The target is a DUF222 domain-containing protein from Streptomyces, possibly just one domain of it. Its binding site is a long, mostly helical surface that mixes small and hydrophobic side chains with charged ones.

Target sequence: METPGTPPPYADVAQLAWAVLLLEQARHLFKEAETSCRTLTAPGTAVEHEAGLALLTAGASEAAVTMASALGFATAGLDAKAGWKLRSACHLGNLPAGISRTDRPLEPAVTEALLLVRQVAEVFNHDTVREIDEALAAGAPSWPPPERDTYGRERGHRI

The binder is a 91-residue helical minibinder, starting from: VTREQVEKQFEFVDYIEEQLDKRAENFTEQEVKFLKELLDWARQILKIAEELLSIEERIESSEKKKFLGEQIEENFSETVNSINMLASIII

Predicted complex (target, then binder):
């Protein structure tokens, strides 16, 4: 059921609000893991793992802000702008990059956060669902980031 | 990306919040609360940018440092775009 004069519904306000909530929760969990990494293992900590956790935190934060901006545009009746921001938010920032740069086994907070992101991604970005599922099942990620070559093609599939 | 560029964005976020307060009559109470939450999220992202710059300084491999620098640049560009969008909603 649509209100009179409403632009085509690209996004449901309740669905956007739900996505923002889950992404903010995921961001908090990624940040908890990042802080723990920095605090508990600071001397001799793998700087690369810390970078991966910071990238996950940044990605979730960027996705949350972008999704929340889409909500703001949708609330203001600017559905075309909301649609553009939603498409941007569906990349989920640097989450794929952060996923592939963290050491295994994943911290419990990181696993929980990825499962929250997965719920959002099932609605907005099925490629990210695949990447999360791979990360939860896979062995240690490589560093530096995979190139598009015979061994690393499937990671970083996004254009 | 430099620390100075990040600091200028913190200042811009503060300015946007000041403008939101001045223009609060254009928004519902719920909208003002939500927009302030978005501004706080932007600040958190800018703090992460500062953390990433510090991590970049600690990386010894020039290949890995270059890669992280590129990711920092990508993240910061997206953050600036998000902040500019918040400005356009509020101002």
């Amino acid at each position: 059921m649509e209100t009179p004069g409403t632009p085509p519904p690209y996004a449901d306000v309740a669905q956007l609000a739900w996505a923002v909530l889950l992404l903010e929760q995921a961001r908090h969990l990624f940040k908890e893991a990042e802080t723990s990494c920095r605090t508990l293992t600071a001397p001799g900590t793998a700087v690369e793992h810390e970078a991966g956790l910071a990238l996950l935190t940044a990605g979730a934060s960027e996705a949350a802000v972008t999704m929340a901006s889409a909500l703001g545009f949708a609330t203001a009746g600017l559905d075309a702008k909301a649609g553009w921001k939603l498409r941007s938010a569906c990349h989920l920032g640097n989450l794929p990059a952060g996923i592939s740069r963290t050491d295994r086994p994943l911290e419990p907070a990181v696993t929980e956060a990825l499962l929250l992101v997965r719920q959002v991604a099932e609605v907005f970005n099925h490629d990210t669902v695949r990447e999360i599922d791979e990360a939860l099942a896979a062995g240690a990620p490589s560093w530096p980031p995979p190139e598009r070559d015979t061994y690393g093609r499937e990671r970083g599939h996004r254009i | 990306v430099t620390r100075e560029q990040v600091e200028k964005q913190f200042e811009f976020v503060d300015y946007i919040e000041e403008q939101l307060d001045k223009r609060a009559e254009n928004f519902t109470e719920q909208e003002v609360k939500f927009l302030k939450e978005l501004l706080d999220w932007a600040r958190q992202i800018l703090k992460i940018a500062e953390e990433l710059l510090s991590i970049e300084e600690r990386i010894e491999s020039s290949e890995k440092k270059k890669f992280l620098g590129e990711q920092i640049e990508e993240n910061f560009s997206e953050t600036v775009n998000s902040i500019n969008m918040l400005a356009s909603i509020i101002i």

All structures and binding effects described here come from computation, not from measurement. Each mutant is built on the best design so far and compared with it, and its substitutions are kept only where stated.

## Positions 51, 55 and 64

Binder Glu51 pairs with target Lys31 and Arg38, Ile55 rests on target Glu50 and Ala51, and Lys64 meets target Glu48 and Trp143. What comes of changing glutamate 51 to aspartate, isoleucine 55 to arginine and lysine 64 to tyrosine?

A large predicted loss follows, with no reliable placement of the binder. Disrupted salt bridges and packing may both contribute.

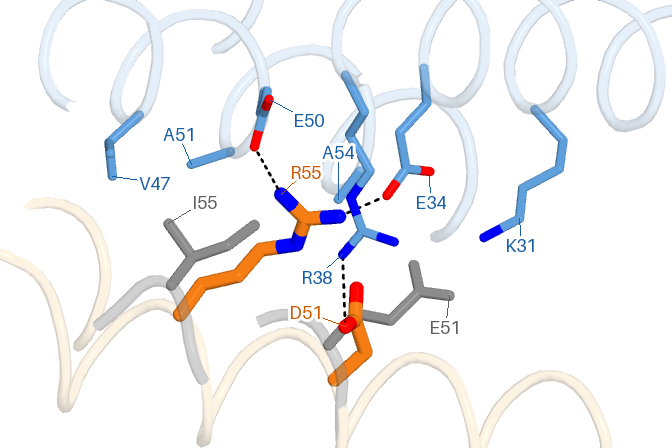
Isoleucine 55 to arginine and glutamate 51 to aspartate near target Lys31 and Glu50, with old side chains gray, new ones orange and target residues blue. Throughout, dashed lines are the polar contacts of just the one model drawn; the text follows the consensus of the predictions, so the two can differ.

## Positions 5, 41 and 78

Binder Gln5 has no lasting contact, Trp41 covers target Val20, Glu24, Ala64, Val65 and Ala68, and Glu78 lies near target Glu62. How about glutamine 5 to glutamate, tryptophan 41 to lysine and glutamate 78 to lysine?

This is a poorer predicted binder. Its position on the target is uncertain, so contacts cannot single out a cause.

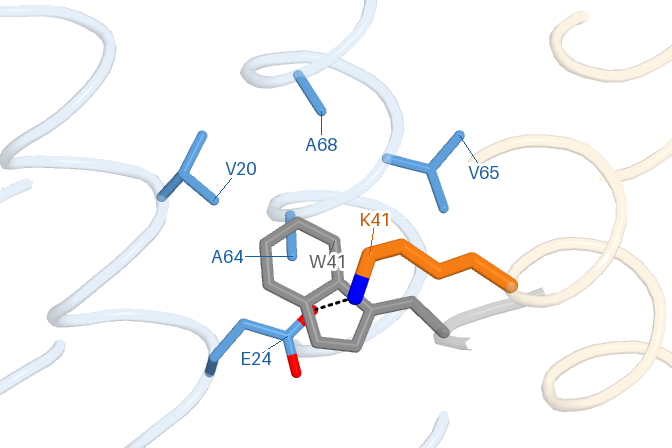
Tryptophan 41 to lysine, near target Glu24, Val65 and Ala68.

## Positions 34, 41 and 45

On the binder's second helix, Phe34 touches target Ala68, Trp41 covers the patch around target Glu24, and Ile45 meets target Ser61 and Glu62. What if we change phenylalanine 34 to threonine, tryptophan 41 to lysine and isoleucine 45 to leucine?

The predicted gain is large, and this becomes the best design so far. Thr34 sits against target Gly72, Lys41 forms a salt bridge with target Glu24, and Leu45 adds target Val65, although hydrogen bonds to target Arg27 and Asn94 disappear. Closer fit and charge pairing probably help, but no one substitution can take the credit.

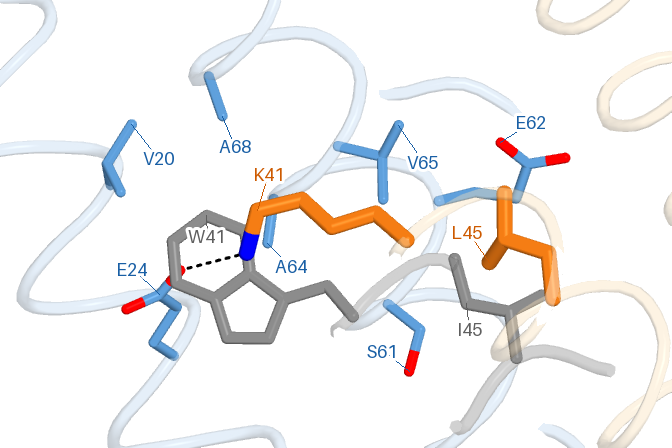
Tryptophan 41 to lysine and isoleucine 45 to leucine, near target Glu24, Ser61 and Val65.

## Position 58

Binder Arg58 touches target Val47 and pairs with Glu50, but also lies near the target's positive Arg38. Does arginine 58 to glutamate help?

It is predicted to be severely damaging, and the binder finds no dependable position. Reversing the charge likely turns attraction to target Glu50 into repulsion.

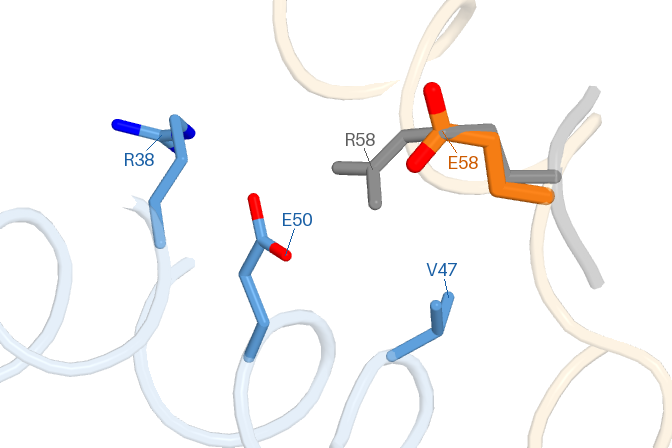
Arginine 58 to glutamate, overlaid on the earlier complex near target Arg38, Val47 and Glu50.

## Position 51

Binder Glu51 pairs with target Lys31, close to the target's negative Glu34. What does glutamate 51 to aspartate do alone?

It is predicted to be tolerated. The shorter Asp51 hardly reaches target Lys31, suggesting that this salt bridge adds little.

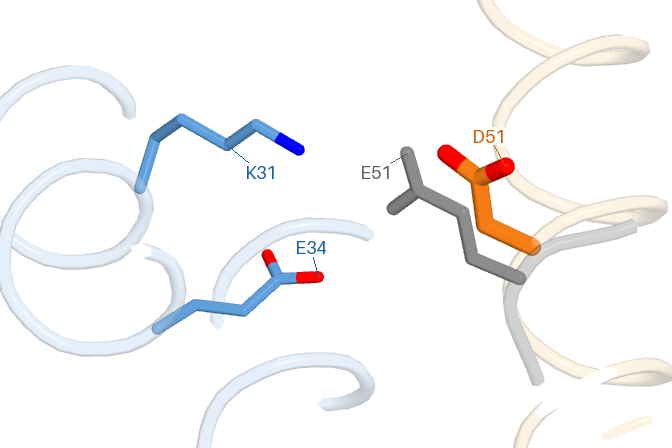
Glutamate 51 to aspartate, near target Lys31 and Glu34.

## Position 89

Near the end of the binder's third helix, Ile89 touches target Phe73 and Lys81. How does isoleucine 89 to phenylalanine fare?

Predicted binding is about the same. The ring meets target Phe73 and Leu78, so either hydrophobic side chain seems to serve.

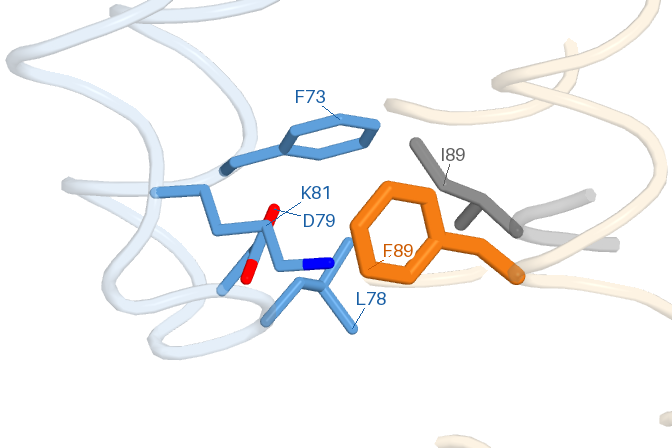
Isoleucine 89 to phenylalanine, near target Phe73, Leu78 and Lys81.

## Positions 45, 64 and 67

Binder Leu45 lies on target Ser61, Glu62 and Val65, Lys64 pairs with target Glu48, and Phe67 covers the target loop from Trp143 to Pro145. What follows from leucine 45 to arginine, lysine 64 to histidine and phenylalanine 67 to isoleucine?

The mutant is a far poorer predicted binder, with no settled placement. Crowding at 45, a lost charge pair and reduced loop packing are all plausible causes.

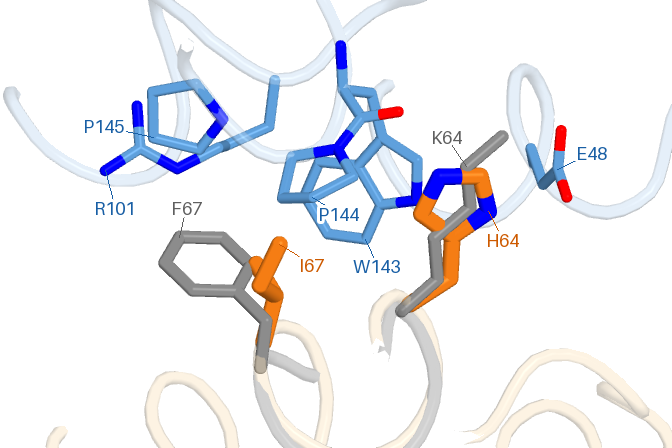
Lysine 64 to histidine and phenylalanine 67 to isoleucine, overlaid on the earlier complex near target Glu48 and Trp143.

## Positions 78, 79 and 82

Binder Glu78 touches target Glu62, while Thr79 and Ser82 hydrogen-bond to target Glu62 and Lys85 respectively. What about glutamate 78 to glutamine, threonine 79 to tyrosine and serine 82 to glutamine?

Together they bring a large predicted loss. Gln78 grazes target His91, Tyr79 leans on target Glu62, and Gln82 meets target Leu86. The hydrogen bonds vanish, as does binder Lys41's salt bridge, perhaps because added bulk disturbs the fit.

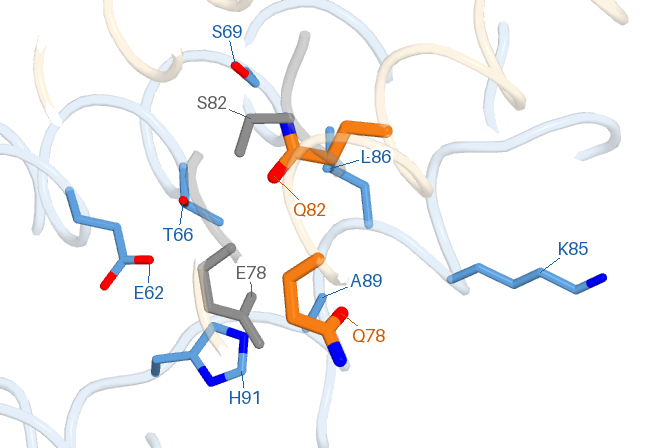
Serine 82 to glutamine and glutamate 78 to glutamine, near target Glu62, Lys85 and Leu86.

## Position 82

With binder Ser82 hydrogen-bonded to target Lys85, what is the effect of serine 82 to leucine?

Little changes in predicted binding. Leu82 only brushes target Val65 and Ser69, so the hydrogen bond appears dispensable.

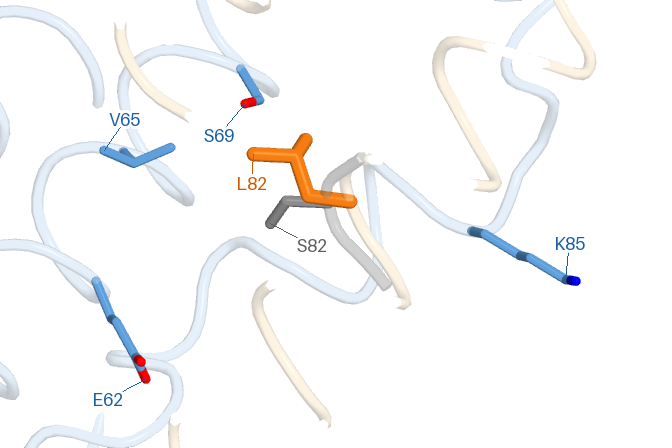
Serine 82 to leucine, near target Val65, Ser69 and Lys85.

## Positions 58, 68 and 74

Binder Arg58 pairs with target Glu50, Leu68 rests on target Leu55, and Glu74 skims target Asn94. What happens with arginine 58 to methionine, leucine 68 to methionine and glutamate 74 to asparagine?

The combination is predicted to be very damaging. The binder sits differently, with faint contacts from Met58 to target Ala76 and Leu78, Met68 to target Ala68 and Gly72, and Asn74 to target Arg27. Losing the salt bridge may help unseat it.

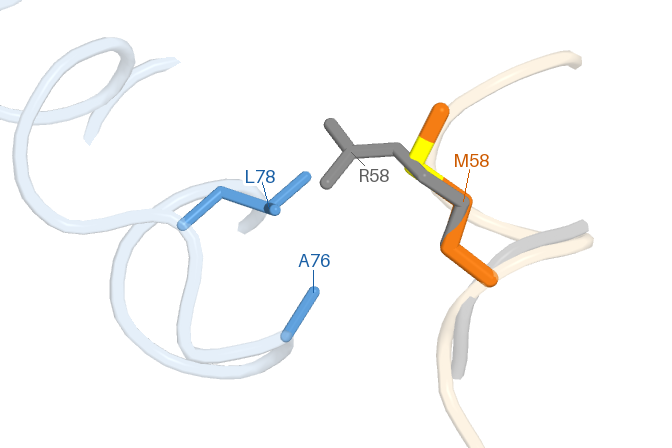
Arginine 58 to methionine near target Ala76 and Leu78, with the earlier binder overlaid on the mutant.

## Positions 45, 58 and 67

Binder Leu45 contacts target Val65, Arg58 pairs with target Glu50, and Phe67 covers the target's Trp143 loop. Where do leucine 45 to arginine, arginine 58 to asparagine and phenylalanine 67 to valine lead?

They give a much poorer predicted binder that cannot be placed reliably, possibly because several separate footholds are altered at once.

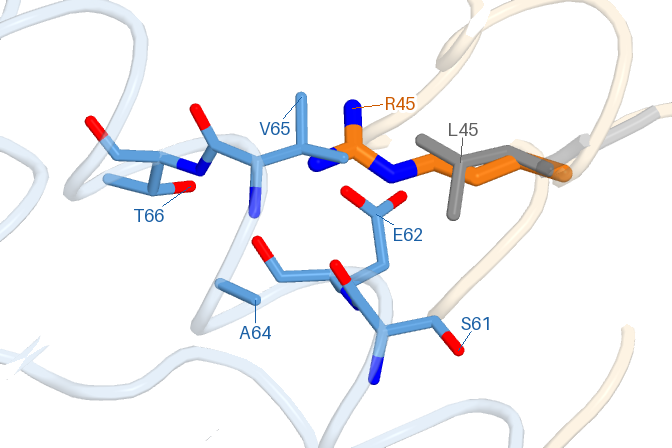
Leucine 45 to arginine, overlaid on the earlier complex near target Ser61, Glu62 and Val65.

## Position 88

Binder Ser88 lightly touches target Lys81. Does serine 88 to alanine matter?

The prediction is essentially unchanged. Ala88 makes no persistent contact, and the hydroxyl seems unnecessary.

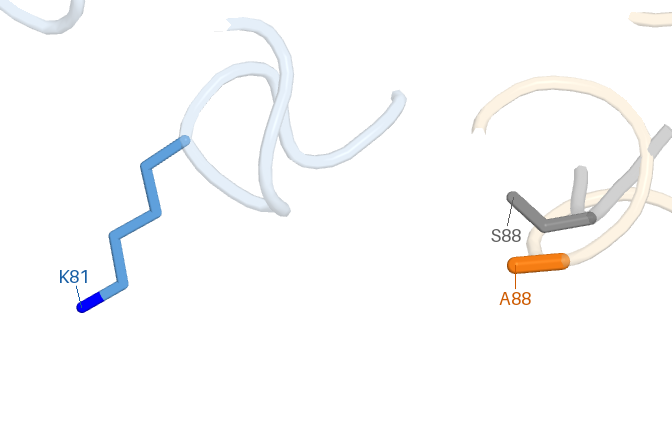
Serine 88 to alanine, near target Lys81.

## Position 85

Binder Met85 nestles among target Phe73, Lys81, Trp84 and Lys85. How does methionine 85 to tryptophan turn out?

The predicted loss is large. Trp85 keeps only target Trp84 and Lys85, the binder shifts, and some distant contacts with target Trp143 and Pro144 break. The rigid ring probably cannot fit where flexible methionine does.

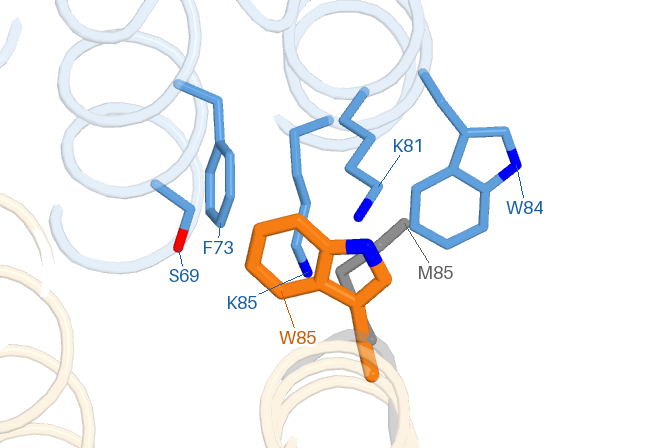
Methionine 85 to tryptophan, near target Phe73, Trp84 and Lys85.

## Positions 35, 68 and 75

Binder Leu35 has no stable contact, Leu68 meets target Leu55, and Asn75 grazes target Ala58, Glu62 and Asn94. What results from leucine 35 to phenylalanine, leucine 68 to tryptophan and asparagine 75 to arginine?

This set is predicted to be highly damaging. Phe35 stays unengaged, Trp68 spreads over target Ala51, Gly52, Leu55 and Gly98, and Arg75 hydrogen-bonds to the backbone of target Leu92. Binder Lys64 and Phe67 both lose target Trp143, suggesting that the added bulk costs packing at the loop.

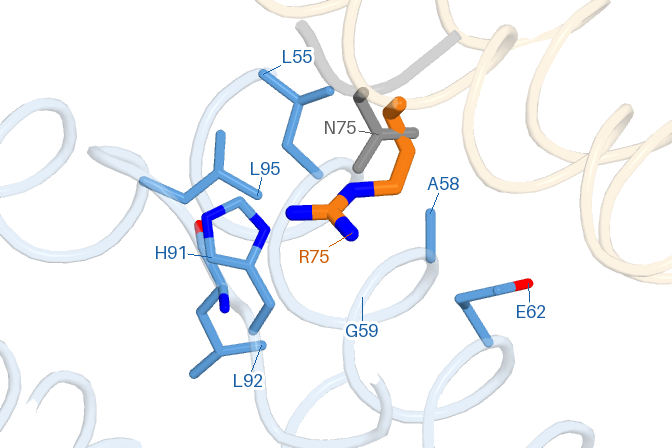
Asparagine 75 to arginine, near target Glu62 and Leu92.

## Positions 31, 59 and 75

Binder Glu31 skims target Ala76 and Leu78, loop residue Ile59 touches target Val47, and Asn75 grazes target Glu62 and Asn94. How about glutamate 31 to histidine, isoleucine 59 to valine and asparagine 75 to arginine?

The result is a predicted loss. His31 hydrogen-bonds to the backbone of target Ala76, Val59 keeps target Val47, and Arg75 pairs with target Glu62 and bonds to the target's Asn94 backbone. These contacts do not explain the loss.

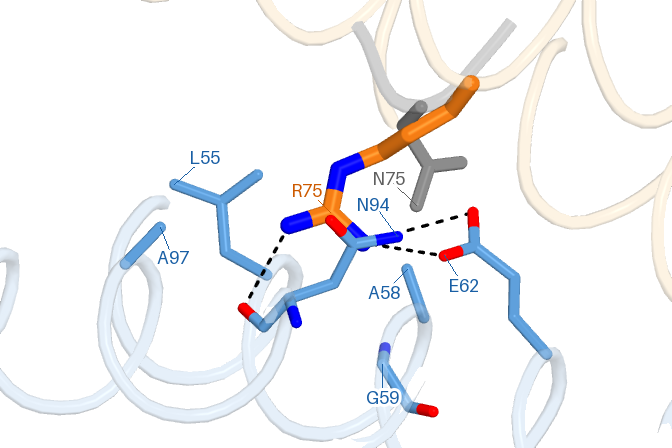
Asparagine 75 to arginine, near target Ala58, Glu62 and Asn94.

## Position 34

Binder Thr34 lies against target Gly72. What does threonine 34 to histidine bring?

It makes a far poorer predicted binder. His34 still touches target Gly72, but binder Phe67 loses target Pro144. A small side chain may let the helices approach more closely.

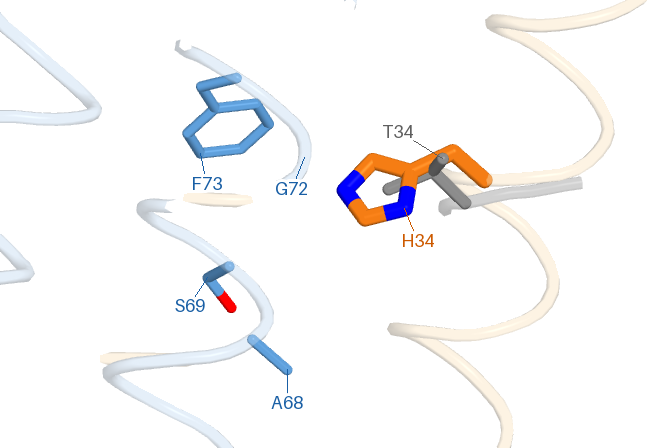
Threonine 34 to histidine, near target Ala68 and Gly72.

## Position 78

Binder Glu78 touches target Glu62, another acid. What does glutamate 78 to glutamine do by itself?

It is predicted to be tolerated, without a gain, and Gln78 keeps the contact. The earlier loss involving this substitution therefore likely depends on the changes at 79 or 82.

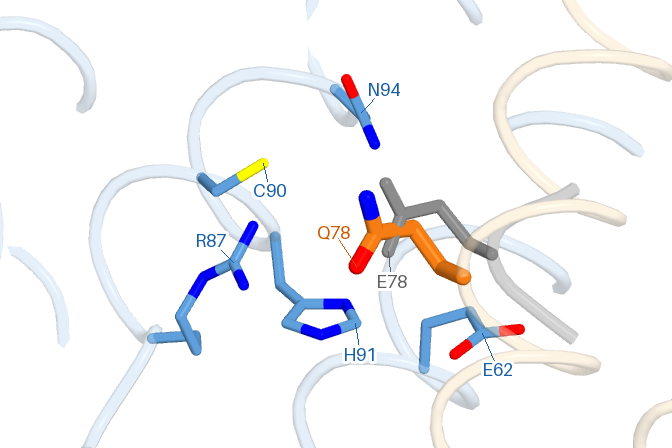
Glutamate 78 to glutamine, near target Glu62 and His91.

## Position 31

Binder Glu31 makes only glancing contact with target Ala76 and Leu78. How does glutamate 31 to glutamine fare?

It is predicted to be advantageous and is kept. Gln31 settles against both residues and hydrogen-bonds to the backbone of target Ala76, plausibly because an amide can donate a bond that a carboxylate cannot. His31 makes similar contacts, so its companion substitutions may have masked a benefit.

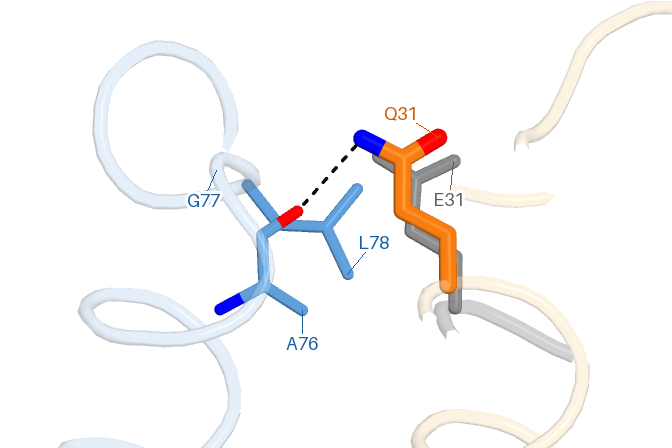
Glutamate 31 to glutamine, near target Ala76, Gly77 and Leu78.

## What the target wants

The best design overall carries Gln31, Thr34, Lys41 and Leu45, and is a far better predicted binder than the start, with a confidently modelled interface.

Its sequence: VTREQVEKQFEFVDYIEEQLDKRAENFTEQQVKTLKELLDKARQLLKIAEELLSIEERIESSEKKKFLGEQIEENFSETVNSINMLASIII

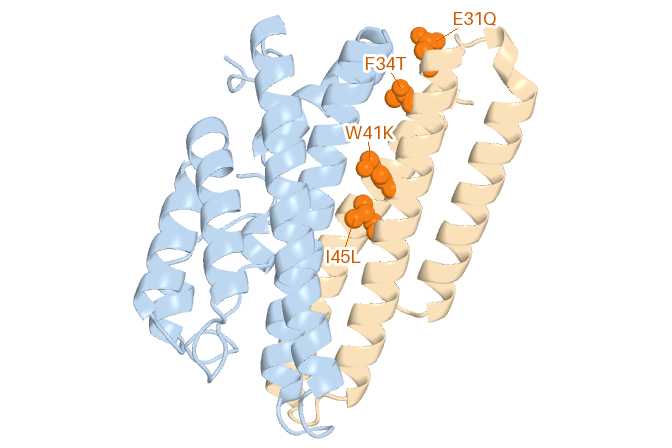
The whole final complex, with the target pale blue, the binder pale orange and side chains that differ from the start as orange spheres.

On the binder's second helix, the predictions favor a neutral hydrogen-bond donor at 31 for target Ala76 and a small side chain at 34 against target Gly72. They also favor lysine at 41 beside target Glu24 and leucine at 45 on target Val65, though these two are supported only as a group with Thr34. A positive charge at 58, facing target Glu50, appears important.

On the third helix, they favor flexible methionine at 85 against target Phe73 and Trp84. Combined substitutions also suggest keeping binder Lys64 and Phe67 against target Glu48 and the Trp143 loop. Binder positions 51, 78, 82, 88 and 89 tolerate the single substitutions tried.

The predictions argue against an acid at 58 and bulky rings at 34 or 85, and, less certainly, against arginine at 45 or 75. Extra local contacts do not assure a predicted gain, especially when packing elsewhere gives way.